A minibinder against ribosomal protein S3Ae

The target is the 30S ribosomal protein S3Ae from Candidatus Pacearchaeota, and the sequence shown may cover only one domain.

Target sequence: MAQAKRKKKFFDVEIPVVNKDTQLQAYEISELEGRFLKYDLTRMLKGKSMMLTLKVRAEKDKATASPKKIVLLPYFLRRMIRKGTNSVEDSFAAECKDAVLKIKPFLITRRKVSRAVRKALRNKAREELVNYVKDKTSYELFDEIIRNQIQKPLSLKLKKIYPLALCEIRVLESRDKI

Starting binder, 76 residues: QFIDFDEEEYEEIEELFDEFFDALDEIMDEDGSVDEEELEELLERFKALAQQEFGSIAESIKKFLQRIYDHIVAAQ

Predicted starting complex, target first:
């Protein structure tokens, strides 16, 4: 029996977090396991410029990509700054149910504020985010960030210190535990 | 439209883009405006880096960086 010459095929990859499908080439669907996709979501999301990195899981007849990292484009964030405001940034690790996360919040105050107020906002944002993510999966957290469901409650809590013009998560990246 | 890459390349690819975004952030004014010559120089520097450090995926990375550049220019 003559052996058929192998050809690469296109396989569908589902991306549930943004309700999208794409295609990857491989000889077999199993070769897709553990591959990564990096997407520019700017055209899909109103008013946000966002880069999404996804990890592919392949089963015998199905491939699905789930979020691994999200980054808001600095250009988008900087355009939200108005004269007479301050930006406040932080970077820290936090553990959720299924992963260790790197989280970088980005805050803009409504007016210029003292260094002490900026420090208080930074520390409170870190405390609130570290506590919030403990009871969530990484998938849930990525979905909530994309849907603006984390940012608004955080902004309301920080308002007790000083009102914000912007409360965002500039970077979320997950790493497997252990 | 996208970059696909292997698990071994994850750290290097993400570091490249993190460094690109950090460098982009440094040349931007506080209002998000950027000098187009500085932006083009940044783009060409990171394209050259991608060409030197990545093999078959270098072209995909360069196209992705170019798309980011085009988005920024169009938004200005």
């Amino acid at each position: 029996m003559a052996q058929a010459k192998r050809k690469k095929k296109f396989f569908d990859v589902e991306i549930p977090v943004v309700n999208k499908d794409t295609q990857l080439q491989a000889y077999e669907i199993s070769e897709l396991e553990g591959r990564f996709l990096k997407y520019d979501l700017t055209r899909m999301l109103k008013g946000k410029s966002m880069m999404l990195t996804l990890k592919v899981r392949a089963e015998k007849d199905k491939a699905t990509a789930s979020p691994k990292k999200i980054v808001l484009l600095p250009y988008f964030l900087r355009r939200m700054i108005r004269k007479g405001t301050n930006s406040v940034e932080d970077s820290f690790a936090a553990e959720c149910k299924d992963a260790v996360l790197k989280i970088k919040p980005f805050l803009i105050t409504r007016r210029k504020v003292s260094r002490a107020v900026r420090k208080a906002l930074r520390n409170k944002a870190r405390e609130e985010l570290v506590n919030y993510v403990k009871d969530k999966t990484s998938y849930e957290l990525f979905d909530e960030i994309i849907r603006n469901q984390i940012q608004k409650p955080l902004s309301l809590k920080l308002k007790k210190i000083y009102p914000l013009a912007l409360c965002e998560i500039r970077v979320l990246e997950s790493r497997d535990k252990i | 439209q996208f970059i696909d890459f292997d698990e071994e390349e994850y750290e290097e690819i993400e570091e490249l883009f993190d460094e690109f975004f950090d460098a982009l952030d440094e040349i931007m004014d506080e209002d998000g405006s950027v000098d187009e010559e500085e932006l083009e120089e940044l783009l060409e520097r990171f394209k050259a880096l991608a060409q030197q450090e990545f093999g078959s995926i270098a072209e995909s990375i360069k196209k992705f960086l170019q798309r980011i550049y085009d988005h920024i220019v169009a938004a200005q």

The target site combines a sheet surface, including F36, L37, K38, Y39, M51 and T53, with a helical patch carrying P74, Y75 and R78. Basic residues such as R35, R43, K69 and R175 are spread across it. The starting binder pairs a short strand with the sheet and lays its first and third helices against the site.

All structures here are predictions, and every binding outcome is computed from them rather than measured. Each design is built on and compared with the template, the best sequence so far. Replacements always refer to the binder.

1. E30K + D31R is predicted to be neutral. Both positions lie in a binder loop that only grazes the target near R78, and R31 extends that faint contact to target I81 and K83. Reversing two charges beside a basic patch could be costly, but these side chains are probably too loosely engaged to matter. The starting binder remains the template.

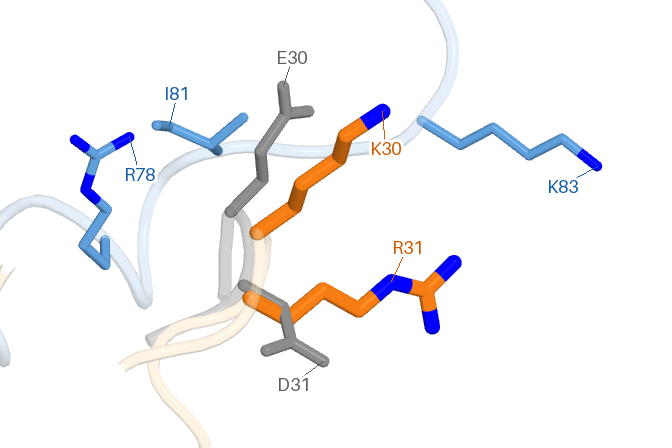
E30K and D31R near target R78, I81 and K83, with old side chains in gray, new ones in orange and target residues in blue. These views use one predicted model apiece and draw its polar contacts as dashes; the description keeps to bonds found in a majority of the models.

2. E11D + M28L is predicted to bind more tightly. In the first helix, the shorter D11 keeps the salt bridge to target R175. In the loop, L28 rests on target P74, Y75 and R78, as methionine did. The partners are unchanged, so any benefit may come from making the same contacts with less flexible side chains. Both replacements enter the template.

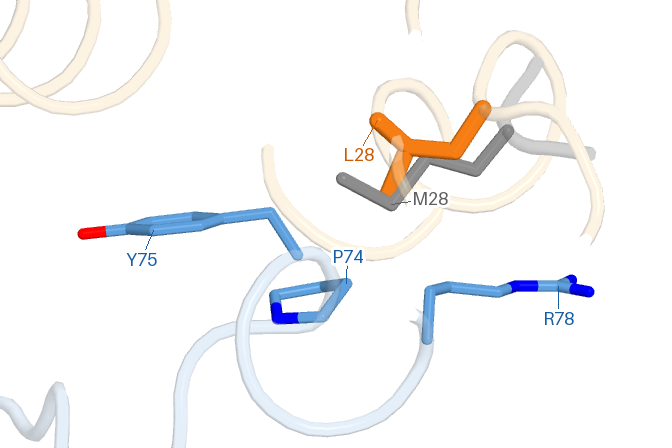
M28L beside target P74, Y75 and R78.

3. Q1V + F5W is strongly disfavored by the calculation. Binder position 1 stays peripheral. On the strand, W5 retains the backbone hydrogen bond and packing with target F36 and spreads onto L37, K38 and T53. Binder Y10 and E14 both lose their packing on T53, suggesting that the larger ring crowds its neighbors.

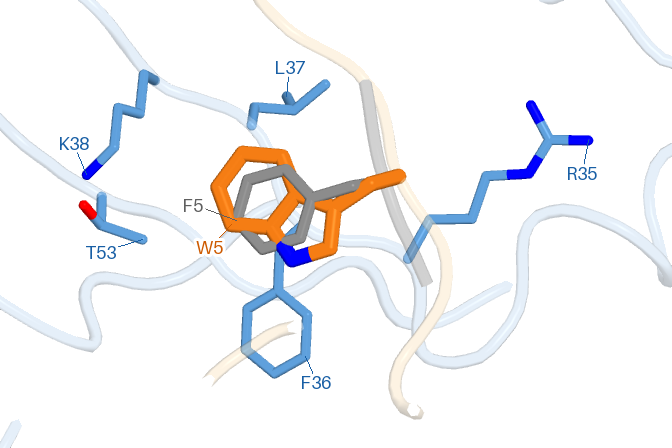
F5W with target F36, L37, K38 and T53.

4. F5Y + H71D scores level with the template and is not retained. Y5 meets target F36 just as phenylalanine does. In the third helix, D71 trades histidine's hydrogen bond to target D40 for a salt bridge with R43, while placing its negative charge near D40. Attraction and repulsion may offset each other, or one replacement may mask the other.

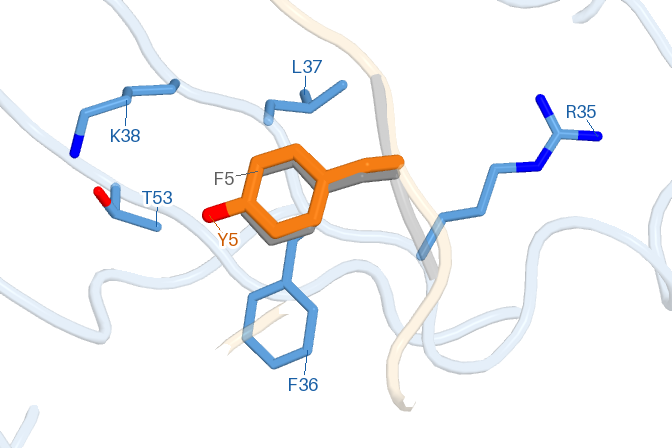
F5Y alongside target F36, L37 and K38.

5. F17W + I68L is predicted to bind more weakly. In the first helix, W17 adds target M51 to the existing contact with K38. In the third, L68 loses isoleucine's packing on M51 and only brushes target L73. Binder Y10 and E14 also stop packing on target T53, so the added bulk may disturb the fit.

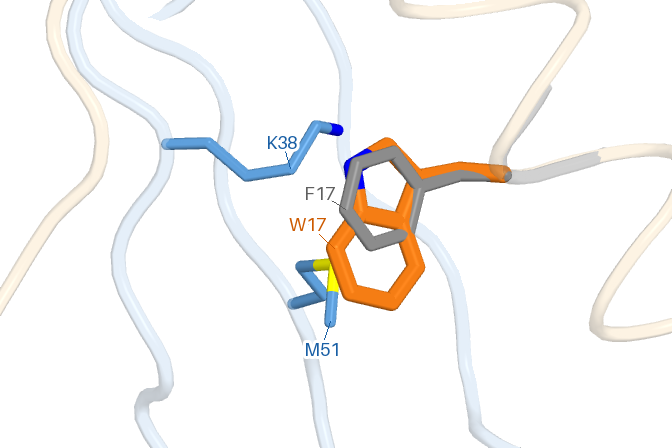
F17W next to target K38 and M51.

6. F17I + D25N scores below the template. I17 still lies against target K38. N25, in the first helix, makes an uncharged hydrogen bond to target R78 in place of aspartate's salt bridge and no longer packs on P74. Binder F2 also loses its packing on target L24, L37 and Y39. Removing a charge that complements R78 is one plausible cost.

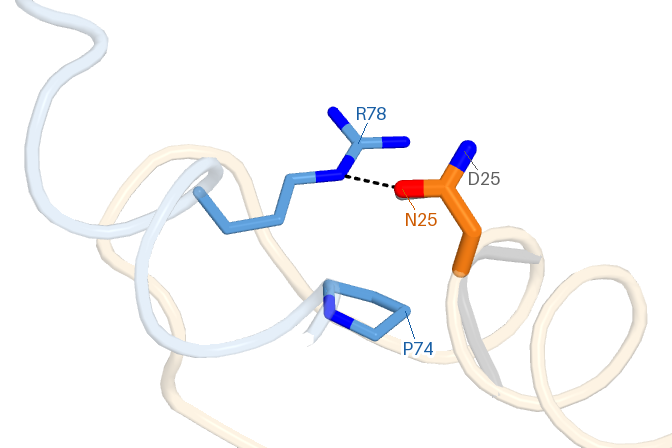
D25N with target P74 and R78.

7. F17L + F64Y is predicted to be strongly deleterious. L17 keeps the contact with target K38. In the third helix, Y64 holds target K38 and M51 but gives up Y39 and D40, and binder E14 loses its hydrogen bond to target T53. The new hydroxyl may fit poorly, although position 17 has now changed in three disfavored designs and could share responsibility.

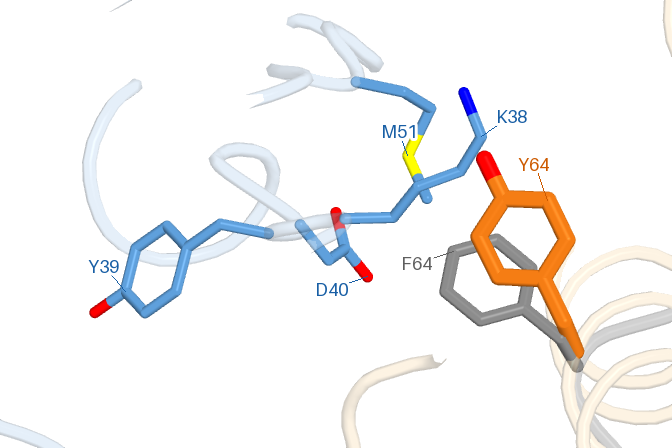
F64Y among target K38, Y39, D40 and M51.

8. D6I + D29E scores far below the template, and the complex can no longer be modelled reliably. Both aspartates sit in loops, with D6 just reaching target R35 and F36, and D29 just reaching R78. Such marginal contacts do not explain the result. D6 may instead help the binder turn from its strand into its first helix.

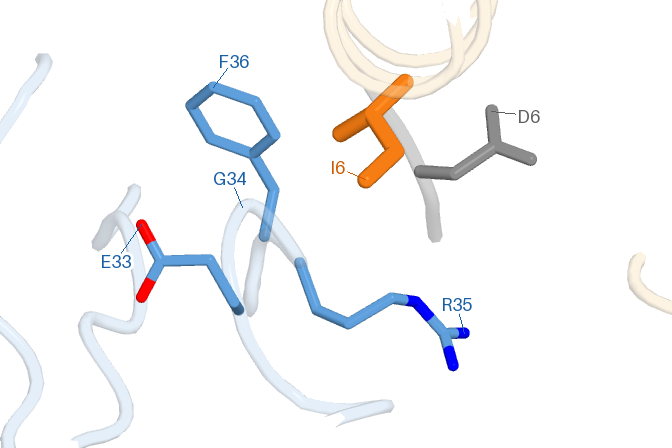
D6I, overlaid on the template's pose, near target E33, G34, R35 and F36.

9. F5Y + D31E is disfavored by the calculation. Y5 preserves the contacts with target F36, and E31 stays as loosely associated with target R78 and R79 as aspartate was. Binder E14 loses packing on target T53, but that also occurs in the neutral design 4, so the contacts offer no clear explanation.

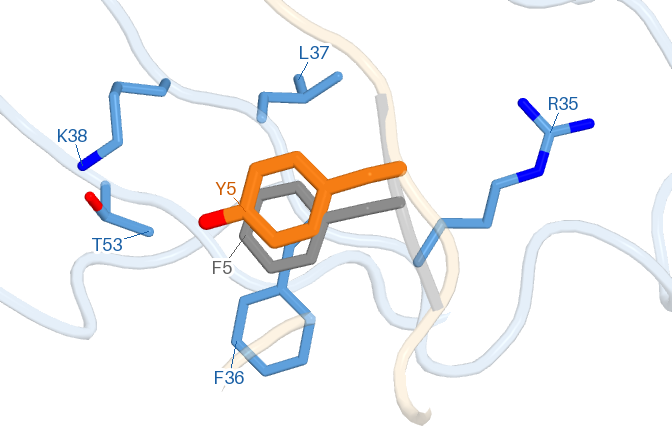
F5Y near target R35, F36 and T53.

10. E7Y + E14T is predicted to bind far more weakly, with no dependable placement of the binder. In the template's first helix, E7 leans on target F36, while E14 forms salt bridges with target K38 and K69 and a hydrogen bond with T53. A short, uncharged threonine cannot bridge the lysines. That is a likely cause, though Y7 may contribute.

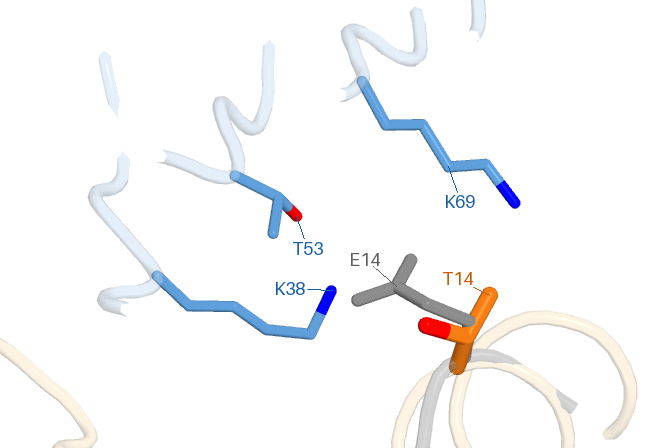
E14T with target K38, T53 and K69.

11. Y10G + D18Q is strongly disfavored. Y10 packs against target F36, T53, K68 and E173 and hydrogen bonds to E173, while D18 pairs with target K69. Neither G10 nor Q18 keeps a stable contact, and binder D11 loses its salt bridge to target R175. The first helix thus loses several anchors, and glycine may also destabilize it.

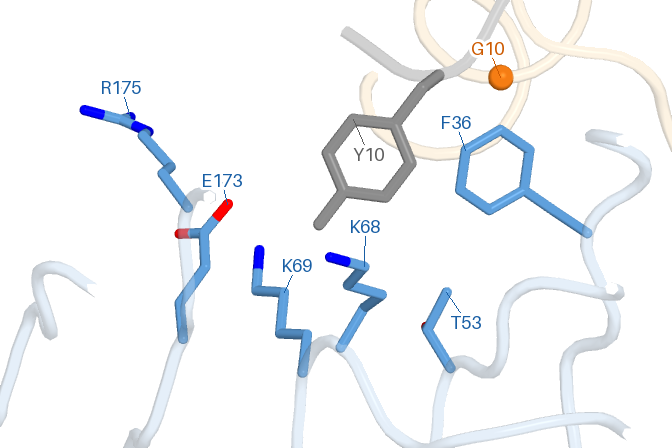
Y10G facing target F36, T53, K68 and E173.

12. F2I + F21N scores above the template. I2 keeps target L37 and Y39 and exchanges target L24 for T22, while binder F5 gains packing on L37. In the first helix, N21 retains only target P74, giving up phenylalanine's contacts with M51, V71 and L73. A β-branched isoleucine suits a strand and may outweigh that loss, but the two effects are not separated. This design becomes the template.

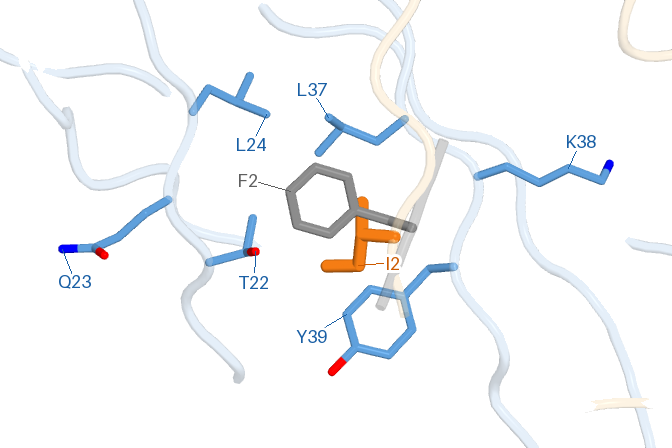
F2I among target T22, L24, L37 and Y39.

13. E30D + H71D is predicted to be beneficial. The loop residue D30 forms a salt bridge with target R78, which glutamate only skirted. D71 again pairs with target R43 despite the nearby D40, giving up histidine's contacts with D40 and T42. Two new charge pairs plausibly account for the gain, although H71D brings no net benefit in the different setting of design 4. Both replacements are carried forward.

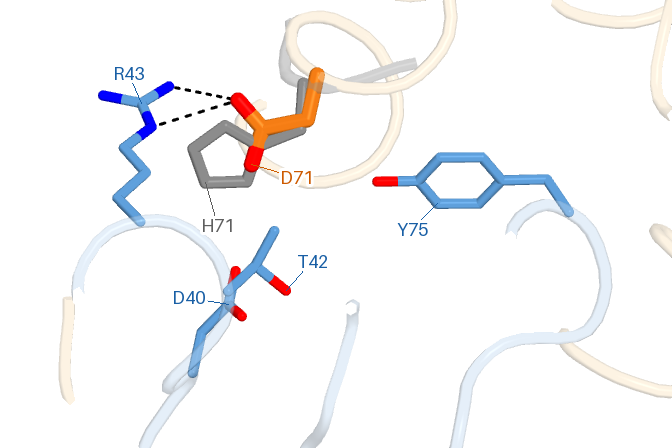
H71D beside target D40, T42 and R43.

14. F5Y + F64M makes no clear difference to predicted binding, and the template stands. Y5 keeps target F36 but loses L37. M64 packs on target K38 and M51 without reaching Y39 or D40. Y64 lacks the same two contacts in design 7, so their loss alone probably does not explain that result. Flexible, nonpolar methionine appears to be tolerated here.

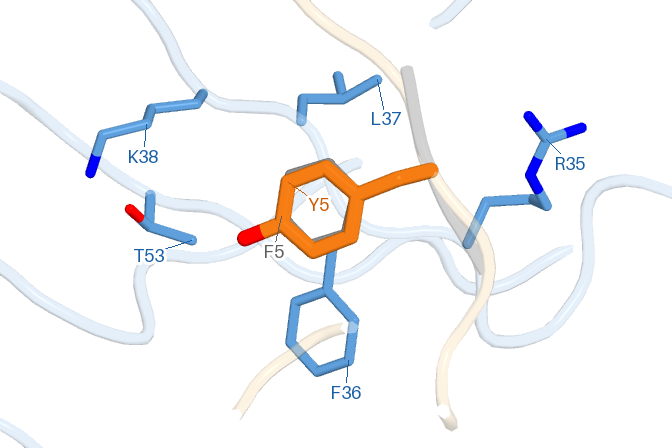
F5Y against target F36 and L37.

15. F5Y + I72T scores below the template. Y5 again holds target F36 and releases L37. In the third helix, T72 still touches target Y75 but offers the ring less nonpolar surface than isoleucine. Since F5Y also appears in two neutral designs, threonine is the likelier cause, though this remains an inference.

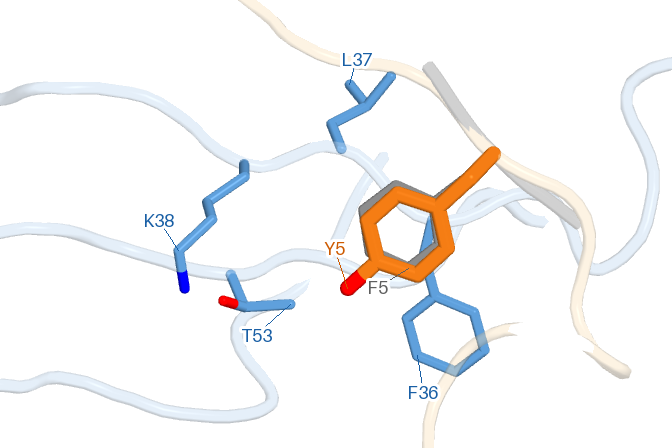
F5Y with target F36, L37, K38 and T53.

16. D18V + D71Y is predicted to be deleterious. V18 loses the salt bridge to target K69. Y71 gives up the one to target R43, instead packing on T42, S49 and Y75 and hydrogen bonding to the G47 backbone. The pairing of binder D11 with target R175 also disappears. The added packing apparently does not make up for the missing charge pairs.

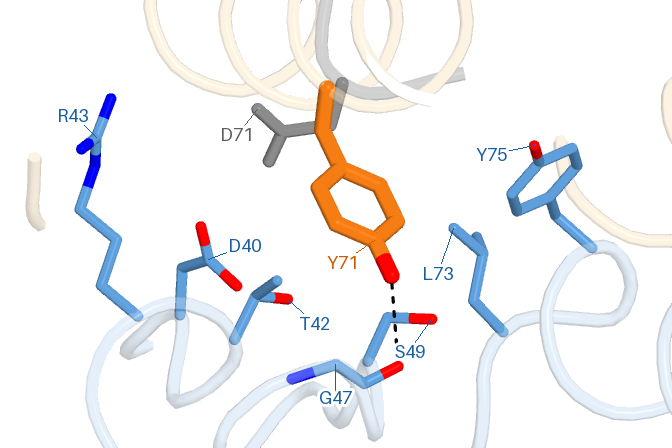
D71Y surrounded by target T42, R43, G47, S49 and Y75.

17. D18Q + N21K is predicted to bind more weakly. K21 reaches target V71 and L73 as well as P74, but brings positive charge to an already basic surface. Q18 fails to engage target K69, and binder D11 again loses target R175. Both salt bridges vanish in every design that replaces D18, which suggests that this aspartate helps position the first helix.

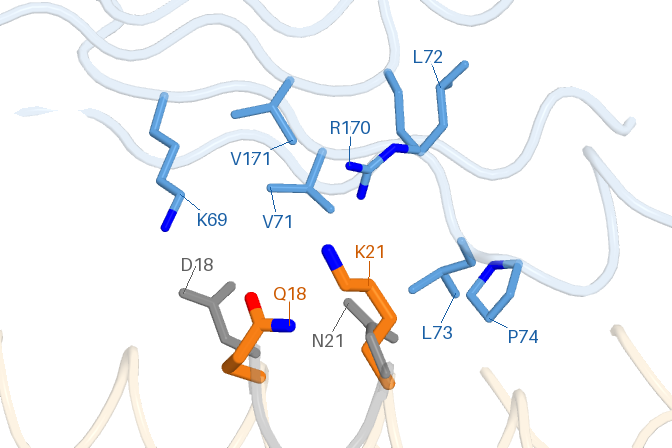
N21K and D18Q near target K69, V71, L73 and P74.

The best design overall is design 13, which carries F2I + E11D + F21N + M28L + E30D + H71D. It is predicted to bind far more tightly than the starting binder, and its interface is modelled with confidence.

Final binder sequence: QIIDFDEEEYDEIEELFDEFNDALDEILDDDGSVDEEELEELLERFKALAQQEFGSIAESIKKFLQRIYDDIVAAQ

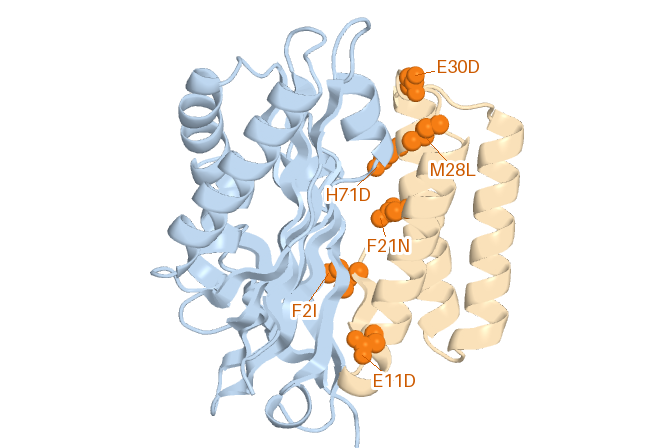
The final complex, with the target in pale blue, the binder in pale orange and side chains that differ from the start as orange spheres.

The predictions favor a binder that pairs a strand with the target sheet and surrounds compact nonpolar contacts with acidic side chains. Binder I3 and F5 make backbone hydrogen bonds to target K38 and F36, with I2 packing on target L37 and Y39. The first helix is best served by Y10 against target F36 and E173, and by F17 against target K38 and M51. Nonpolar binder residues L24, L28 and I72 cover target P74 and Y75, while position 64 appears to accept phenylalanine or methionine.

The favored charges pair binder D4 with target R35, D11 with R175, E14 with K38 and K69, D18 with K69, D25 and D30 with R78, and D71 with R43. Because replacements come in pairs, their individual effects remain uncertain. The calculations nevertheless argue against neutralizing binder positions 14, 18 or 25, removing Y10 or replacing F17, and against W5, I6, K21, Y64 or T72 in the binder. Additional contacts alone do not ensure a better prediction on this target.